# Mutating an antibody Fv against a rhodanese-like protein

The target is a rhodanese-like domain-containing protein from Elusimicrobia bacterium UBA7019.

Target sequence: MVKEISAQDFVKLDKTKITIIDMREETEYSDSHFEGSINIPVSKFWAGIDSIPKGKAVYVFCNSGYFSEEMVILLEERGYDATNVLGGYKEIKNFMI

Starting Fv, numbered sequentially along each chain: VH: EVQLVESGGGLVKPGGSLKLSCAASGFSVGTWWMSWVRQSPEKRLEWVAEVKLGSGKTYYPDTLTGRFTISRDNAKNTLYLEMTSLRSEDTAMYYCASRLLGEEYWGQGTLVTVSA VL: DIVMTQSPSSLAVSVGEKVTMSCRSSQSVLFEDDDKNFLAWFQQKPGQSPKMLIYWGSSRFSGVPDRFTGSGSGTDFTLTISSVQAEDLAVYYCKQTYKGQTFGGGTKLEIK

In silico complex, binder last:
Amino acid sequence: MVKEISAQDFVKLDKTKITIIDMREETEYSDSHFEGSINIPVSKFWAGIDSIPKGKAVYVFCNSGYFSEEMVILLEERGYDATNVLGGYKEIKNFMI
Amino acid sequence: EVQLVESGGGLVKPGGSLKLSCAASGFSVGTWWMSWVRQSPEKRLEWVAEVKLGSGKTYYPDTLTGRFTISRDNAKNTLYLEMTSLRSEDTAMYYCASRLLGEEYWGQGTLVTVSA
Amino acid sequence: DIVMTQSPSSLAVSVGEKVTMSCRSSQSVLFEDDDKNFLAWFQQKPGQSPKMLIYWGSSRFSGVPDRFTGSGSGTDFTLTISSVQAEDLAVYYCKQTYKGQTFGGGTKLEIK
């Protein structure tokens, strides 16, 4: 159903070939974030969705993976190739170098 | 362009059974949260069944006795509510609803009347 | 079960007046991981199905006029209509989706 990737496998991807969406609120993103990610807070989603580049696979996460799962559903309905990062930023930060 | 159209309501005697349908368009019933909600003649709203997005796991309020079953047919893009052992207190307008990212869409409802 | 209590049960106002109505939950409906309240407001005009106005406590559903404002957090929520219009005659319901779904009893708004 919803495409998923582990945080461990996600951090190994070639960042130049993908789009990375961080749905956390701006203060959380500014405090720390995965390098190369674009911040589109869930609270400002409609304003930000048009800025998502076409033509690259999209990887999405929030803090826990709850809202990013739903975002992947919506993105795929709009024609994006989208994948949810399991465990969200809470897991991703454990694998950041 | 999300649309939900309920059907299958009608008059039924106590102890009877009825199966409601909800035809969906503009999204896939297999991928969104789907629910049945009823409204009594006294205008009280009560959730009666829900299907989780993706997994398809079903949920019901503790107060129901297992007389209602929610299901879906992804090929027909249709949600169902099967009701058995109907009672007069089940008389209500039955609405189909869908939800994604907090936003919710409702149909127009189908009336179920349980009367001797 | 989370019990939702709405007040007042009804009120009547003139066009142009400000209206506030309350919804209280018996338990917090705040999803702390993402700081979102699983609280929605619905409008049901006479003869119509309920329609969503507000989700996550304060986000307006598409097409909802900005005179409708949701506020509050945790257990105490308010719907405000800043300048009531004649077409706002309806019953207003709150709903939580934190544990199952439960609705408030509604607030009936009448126009004088």
């Amino acid at each position: 159903m919803v495409k998923e990737i582990s945080a461990q496998d996600f951090v190994k991807l070639d960042k130049t070939k993908i789009t990375i969406i961080d749905m956390r609120e701006e203060t959380e993103y500014s405090d720390s974030h995965f390098e190369g990610s674009i911040n589109i807070p869930v609270s400002k989603f409609w304003a930000g969705i048009d800025s998502i580049p076409k033509g690259k696979a999209v990887y999405v996460f929030c803090n826990s993976g709850y809202f990013s799962e739903e975002m992947v559903i919506l993105l795929e309905e709009r024609g994006y190739d989208a994948t949810n990062v399991l465990g969200g930023y809470k897991e991703i930060k454990n694998f950041m170098i | 362009e999300v649309q939900l159209v309920e059907s299958g309501g009608g008059l039924v005697k106590p102890g009877g059974s009825l199966k409601l349908s909800c035809a969906a368009s503009g999204f896939s019933v297999g991928t969104w949260w789907m629910s049945w909600v009823r409204q009594s003649p006294e205008k009280r709203l009560e959730w009666v069944a829900e299907v989780k997005l993706g997994s398809g796991k079903t949920y019901y309020p503790d107060t129901l006795t297992g007389r209602f079953t929610i299901s879906r047919d992804n090929a027909k893009n249709t949600l169902y509510l099967e009701m058995t052992s109907l009672r007069s207190e089940d008389t209500a307008m039955y609405y189909c609803a869908s939800r994604l990212l907090g936003e919710e869409y409702w149909g127009q409802g189908t009336l179920v009347t349980v009367s001797a | 079960d989370i019990v939702m209590t709405q007040s007042p049960s009804s009120l009547a106002v003139s066009v142009g007046e400000k209206v506030t109505m309350s919804c209280r939950s018996s338990q917090s409906v705040l999803f702390e991981d993402d700081d979102k309240n699983f609280l929605a407001w619905f409008q049901q005009k006479p003869g119509q199905s309920p329609k969503m106005l507000i989700y996550w406590g304060s986000s307006r559903f598409s097409g909802v006029p900005d005179r409708f404002t949701g506020s509050g957090s945790g257990t105490d929520f308010t719907l405000t209509i800043s300048s009531v219009q004649a077409e706002d005659l309806a019953v207003y319901y709150c709903k939580q989706t934190y544990k199952g779904q439960t609705f408030g009893g509604g607030t009936k708004l009448e126009i004088k």

All structures and binding effects here are computed, and none has been tested experimentally.

## 1. VL p.Asp34Asn

What happens when this CDR-L1 residue loses its charge?

Prediction: The mutant is a poorer predicted binder than the starting design. Asparagine lies against target Phe67 just as aspartate does, so the contacts leave the drop unexplained. Asp34 stays.

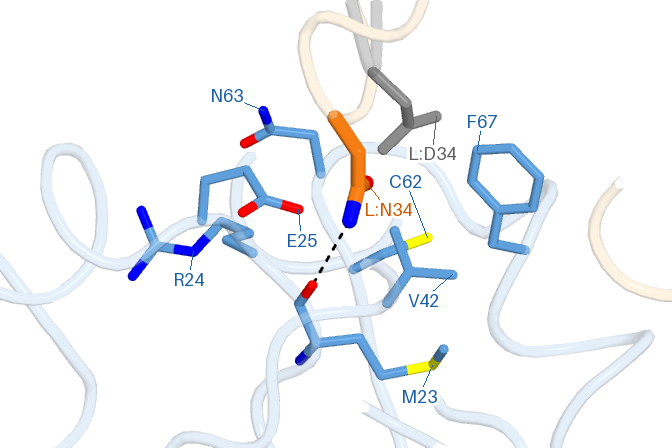
VL p.Asp34Asn near target Glu25, Asn63 and Phe67, with the old side chain gray, the new one orange and target residues blue. The close-ups each come from a single predicted structure, whose polar contacts are dashed; the description keeps to bonds found in a majority of the models.

## 2. VH p.Leu100Tyr

How does an aromatic ring fare at this CDR-H3 position?

Prediction: It is expected to hurt. Leucine touches target Glu70 and Leu74. Tyrosine keeps both, reaches Phe45 and Trp46, and hydrogen-bonds to the Glu70 backbone, while VH Leu53 loses target Glu69. The added contacts may not repay the cost of accommodating the ring, and Leu100 remains.

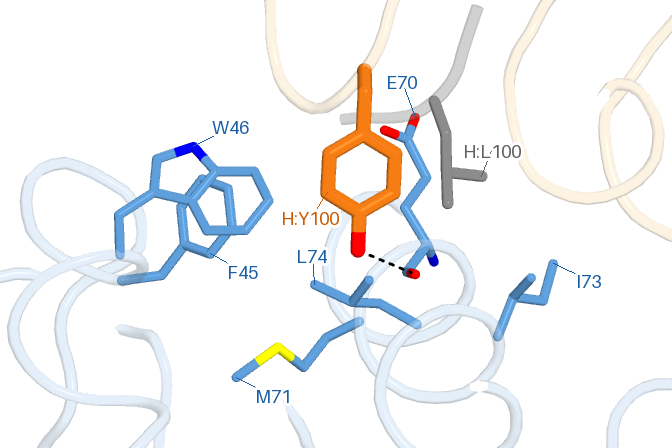
VH p.Leu100Tyr with target Phe45, Trp46, Glu70 and Leu74.

## 3. VL p.Asp34Glu

What if position 34 keeps its charge and grows by a methylene?

Prediction: This mutant is superior by the score. Aspartate meets only target Phe67. Glutamate also contacts Cys62, Asn63 and Tyr66, and hydrogen-bonds to the Ser64 side chain and the backbones of Asn63 and Ser64, although VL Asp33 loses its bond to Asn63. The extra length probably brings the carboxylate within reach of the loop's hydrogen-bond donors. Glu34 enters the working design.

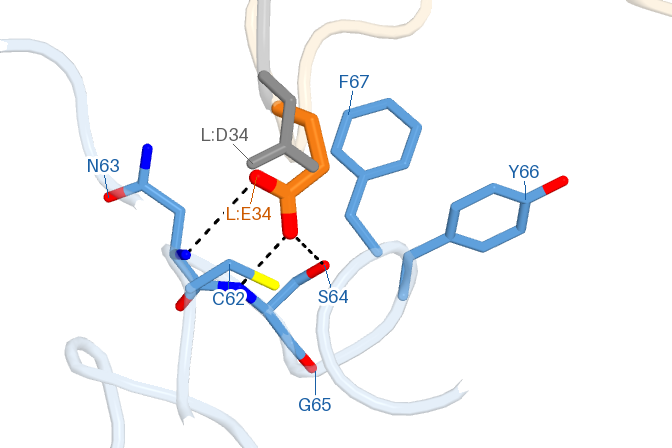
VL p.Asp34Glu beside the target stretch from Cys62 to Phe67.

## 4. VH p.Gly30Ala

Does adding a methyl group in CDR-H1 matter?

Prediction: The score is essentially unchanged. Neither glycine nor alanine makes steady contact with the target, and the working design keeps Gly30.

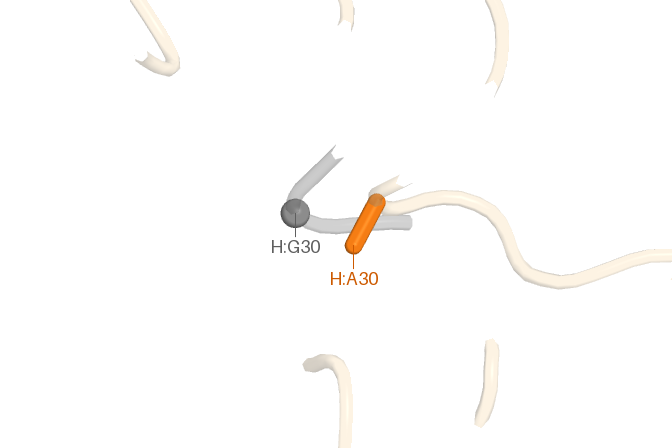
VH p.Gly30Ala, with no target residue close enough to draw.

## 5. VH p.Leu100Tyr

How does this tyrosine fare with VL Glu34 in place?

Prediction: It is again inferior by the score. It retains leucine's contacts with target Glu70 and Leu74, adding Trp46 and a hydrogen bond to the Glu70 backbone. The same result in both backgrounds suggests that leucine fits this helical surface better, so it stays.

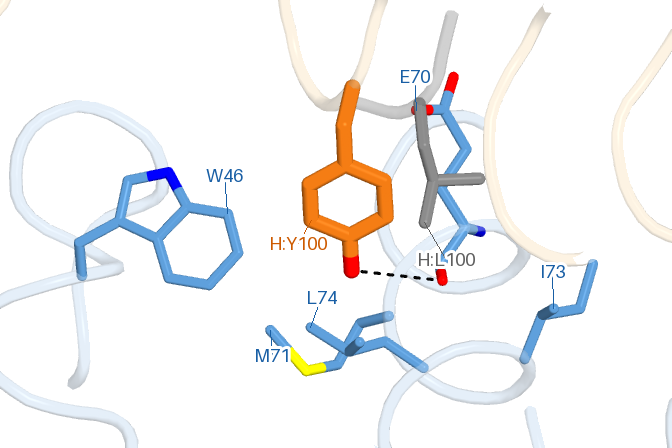
VH p.Leu100Tyr with target Trp46, Glu70 and Leu74.

## 6. VL p.Phe31Trp

What does a larger ring do at this CDR-L1 position?

Prediction: The mutant is less likely to bind, by the model. Phenylalanine rests against target Tyr66, whereas tryptophan finds no lasting contact. The bulkier indole apparently cannot take up the same aromatic pairing, and Phe31 is retained.

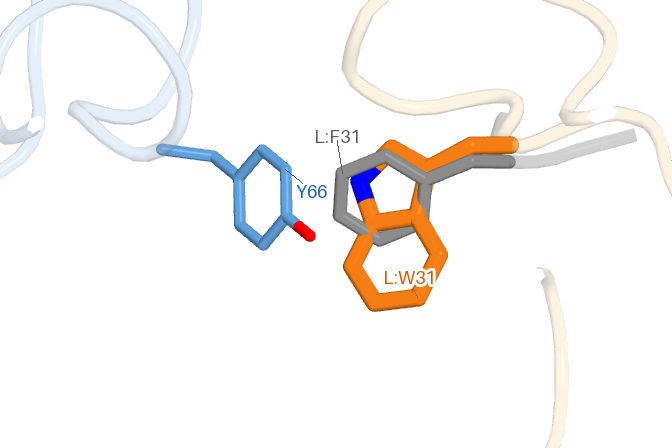
VL p.Phe31Trp with target Tyr66.

## 7. VH p.Leu101Phe

And what about phenylalanine at position 101 in CDR-H3?

Prediction: The mutation is expected to help. Leucine sits among target Phe45, Phe67, Glu70 and Met71. Phenylalanine keeps these neighbors and extends to Met23 and Val42, though the residue's backbone hydrogen bond to Glu70 is lost. VL Trp56 also picks up target Ser43. The ring plausibly fills this largely hydrophobic pocket more completely. Phe101 joins Glu34 in the working design.

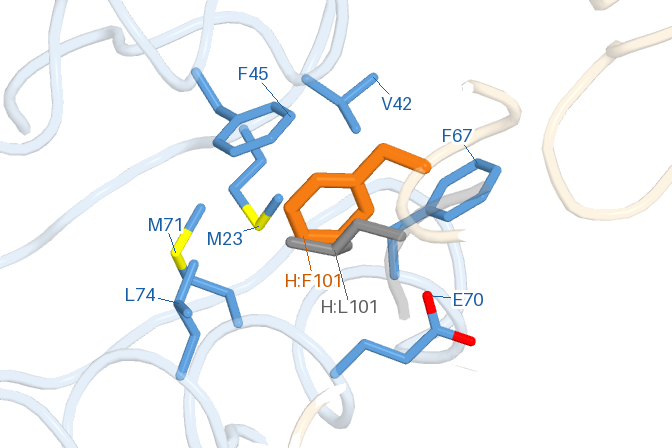
VH p.Leu101Phe among target Met23, Val42, Phe45, Phe67 and Met71.

## 8. VH p.Leu53Val

What follows from shortening this CDR-H2 side chain?

Prediction: The mutant is comparable by the score. Valine preserves leucine's contacts with target Glu70 and Ile73, while the salt bridge from VH Lys52 to target Glu69 disappears at no evident cost. Leu53 stays.

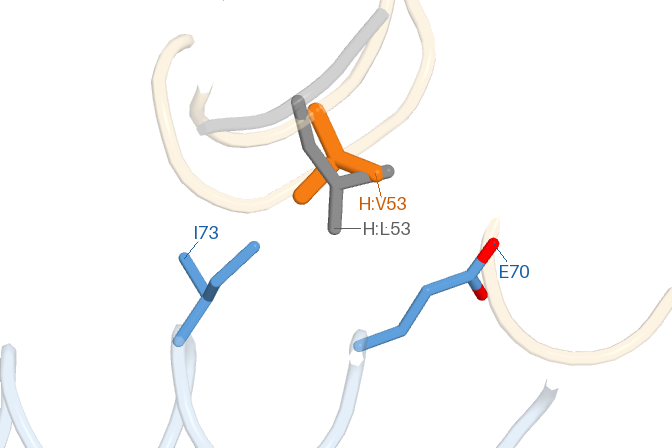
VH p.Leu53Val with target Glu70 and Ile73.

## 9. VH p.Phe101Lys

How does a positive charge behave at position 101, near target Glu70?

Prediction: The result is a poorer predicted binder. Lysine touches target Val42, Phe45, Trp46 and Met71 and hydrogen-bonds to the Val42 backbone, but gives up the ring's packing against Met23, Phe67 and Glu70. Its own backbone bonds to Glu70, yet it forms no salt bridge. Placing a charge among nonpolar residues probably costs more than these bonds return, so Phe101 remains.

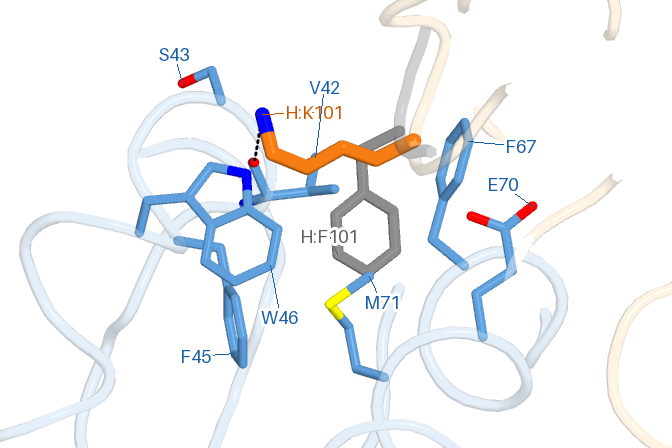
VH p.Phe101Lys with target Val42, Phe45, Trp46, Glu70 and Met71.

## 10. VL p.Glu32Ser

What happens when this CDR-L1 acid becomes small and neutral?

Prediction: The mutant is about as likely to bind, by the model. Both residues only graze target Lys90, so the charge seems to contribute little. Glu32 is kept.

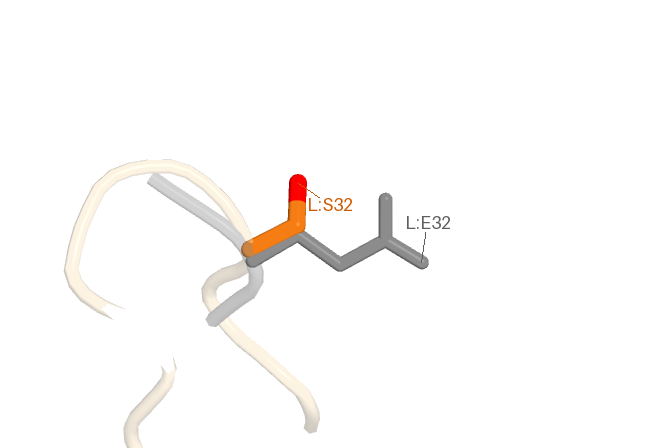
VL p.Glu32Ser, with no target residue near enough to show.

## 11. VH p.Phe101Trp

What does the largest aromatic side chain do at position 101?

Prediction: Tryptophan is inferior by the score. It keeps all of phenylalanine's partners, adds target Leu74, and hydrogen-bonds to Glu70 and the Phe67 backbone. Elsewhere, however, VH Trp32 loses target Trp46, and the salt bridges from VH Lys52 to Glu69 and VL Lys36 to Glu25 break. The indole may be large enough to disturb the surrounding fit. Phe101 stays.

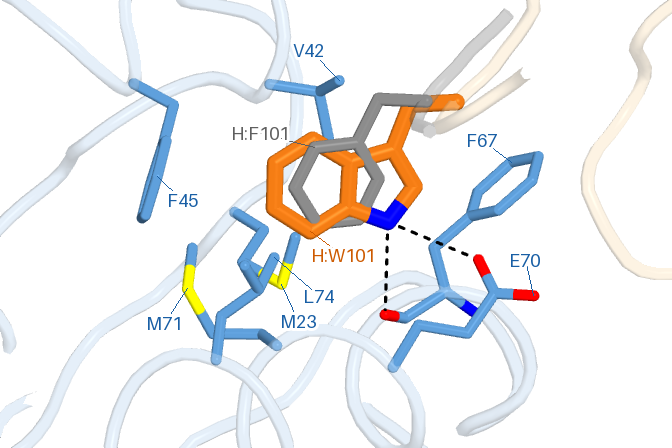
VH p.Phe101Trp with target Phe45, Phe67, Glu70, Met71 and Leu74.

## 12. VH p.Gly54Leu

What comes of giving this CDR-H2 glycine a hydrophobic side chain?

Prediction: The mutation is expected to hurt. Leucine settles against target Ile73, which glycine only brushes. Although hydrogen bonds appear elsewhere, VH Trp33 loses its bond to target Glu70, and the Lys52 salt bridge goes too. The loop may need glycine's small size or backbone freedom, and Gly54 is retained.

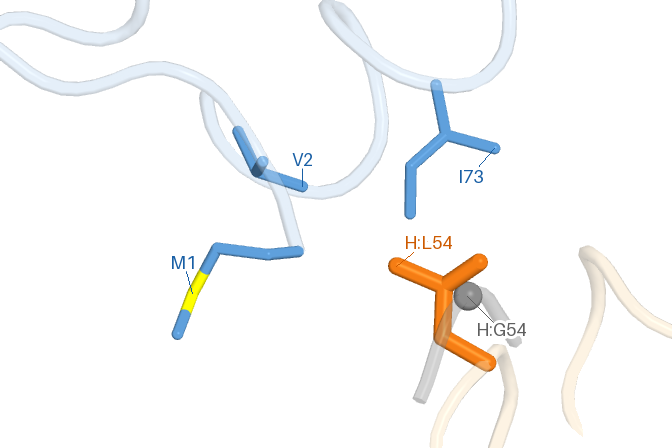
VH p.Gly54Leu with target Met1, Val2 and Ile73.

## 13. VH p.Leu53Ser

How does a small polar residue fare at position 53?

Prediction: It is expected to make little difference. Serine has only glancing contact with target Glu70 and Ile73, suggesting that leucine's packing there is dispensable. Separately, the VL Glu32 backbone gains a hydrogen bond to target Lys90. The working design is unchanged.

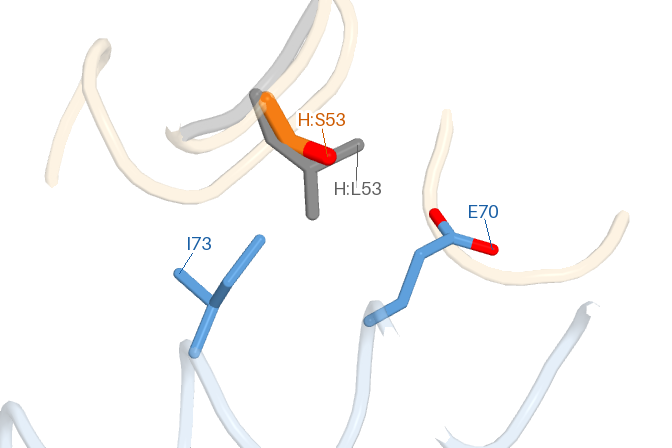
VH p.Leu53Ser with target Glu70 and Ile73.

## 14. VH p.Leu53Met

And a longer, flexible side chain at the same position?

Prediction: The mutant is a similar predicted binder. Methionine adds target Leu74 to leucine's contacts, and VH Thr31 bonds to target Glu77, while the Lys52 salt bridge is lost. Position 53 appears tolerant of both size and polarity, and leucine stays.

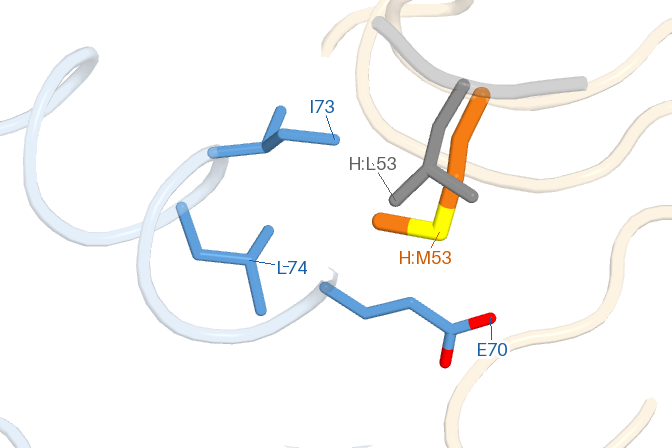
VH p.Leu53Met with target Glu70, Ile73 and Leu74.

## 15. VH p.Glu103Leu

What happens when this CDR-H3 acid becomes hydrophobic?

Prediction: The mutant is more likely to bind, by the model. Glutamate hydrogen-bonds to target Trp46, whereas leucine nestles against Val42 and Phe45. Trp46 finds new partners, a hydrogen bond with VH Tyr105 and contact with VH Val2, although the Lys52 salt bridge is lost. Leucine probably suits this nonpolar patch beside VH Phe101 better than a charge does. Leu103 is carried forward.

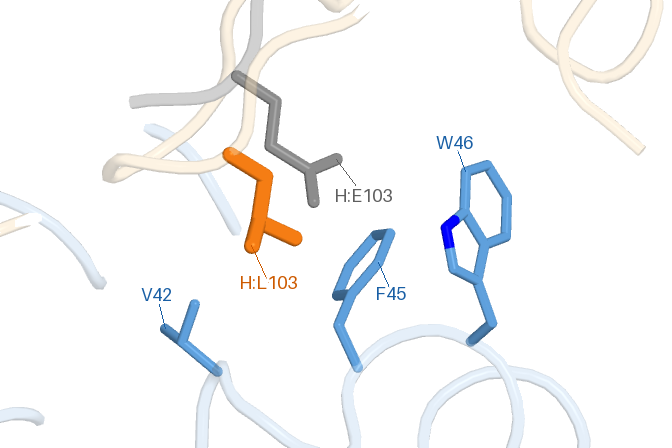
VH p.Glu103Leu with target Val42, Phe45 and Trp46.

## What this target wants from a binder

The best design combines VL p.Asp34Glu with VH p.Leu101Phe/p.Glu103Leu. It is a far better predicted binder than the starting Fv, and its interface is modeled with confidence.

Final sequences: VH: EVQLVESGGGLVKPGGSLKLSCAASGFSVGTWWMSWVRQSPEKRLEWVAEVKLGSGKTYYPDTLTGRFTISRDNAKNTLYLEMTSLRSEDTAMYYCASRLFGLEYWGQGTLVTVSA VL: DIVMTQSPSSLAVSVGEKVTMSCRSSQSVLFEDEDKNFLAWFQQKPGQSPKMLIYWGSSRFSGVPDRFTGSGSGTDFTLTISSVQAEDLAVYYCKQTYKGQTFGGGTKLEIK

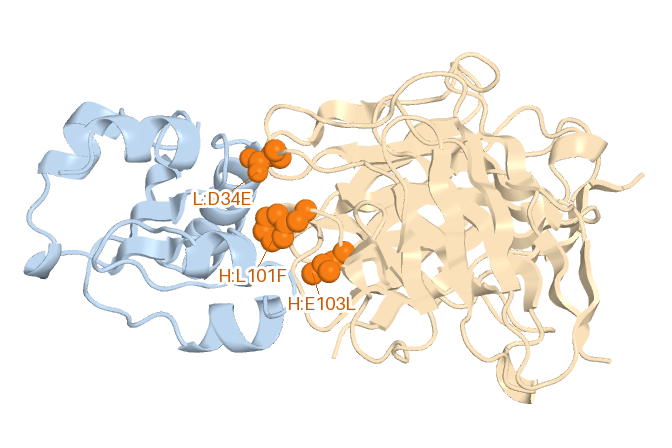
The final complex, with the target pale blue, the binder pale orange and side chains that differ from the start as orange spheres.

The predictions favor a hydrophobic CDR-H3 fitted to the surface formed by target Met23, Val42, Phe45, Phe67 and Met71. Phenylalanine suits VH 101 better than leucine, tryptophan or lysine, and leucine is preferred on either side, at VH 100 and 103. Nearby, VH Trp33 hydrogen-bonds to target Glu70.

In CDR-L1, they favor glutamate at VL 34, long enough to hydrogen-bond with the target loop at Asn63 and Ser64, and phenylalanine at VL 31 against target Tyr66. VL Phe38 and Trp56, never mutated here, add aromatic contact with target Phe67.

VH 30, VH 53 and VL 32 tolerate the substitutions tried. The model disfavors asparagine at VL 34, a positive charge at VH 101, and excess bulk: tyrosine at VH 100, leucine at VH 54, or tryptophan at VH 101 or VL 31. Added contacts alone do not ensure a better predicted binder, so judge each side chain by how it fits with its neighbors.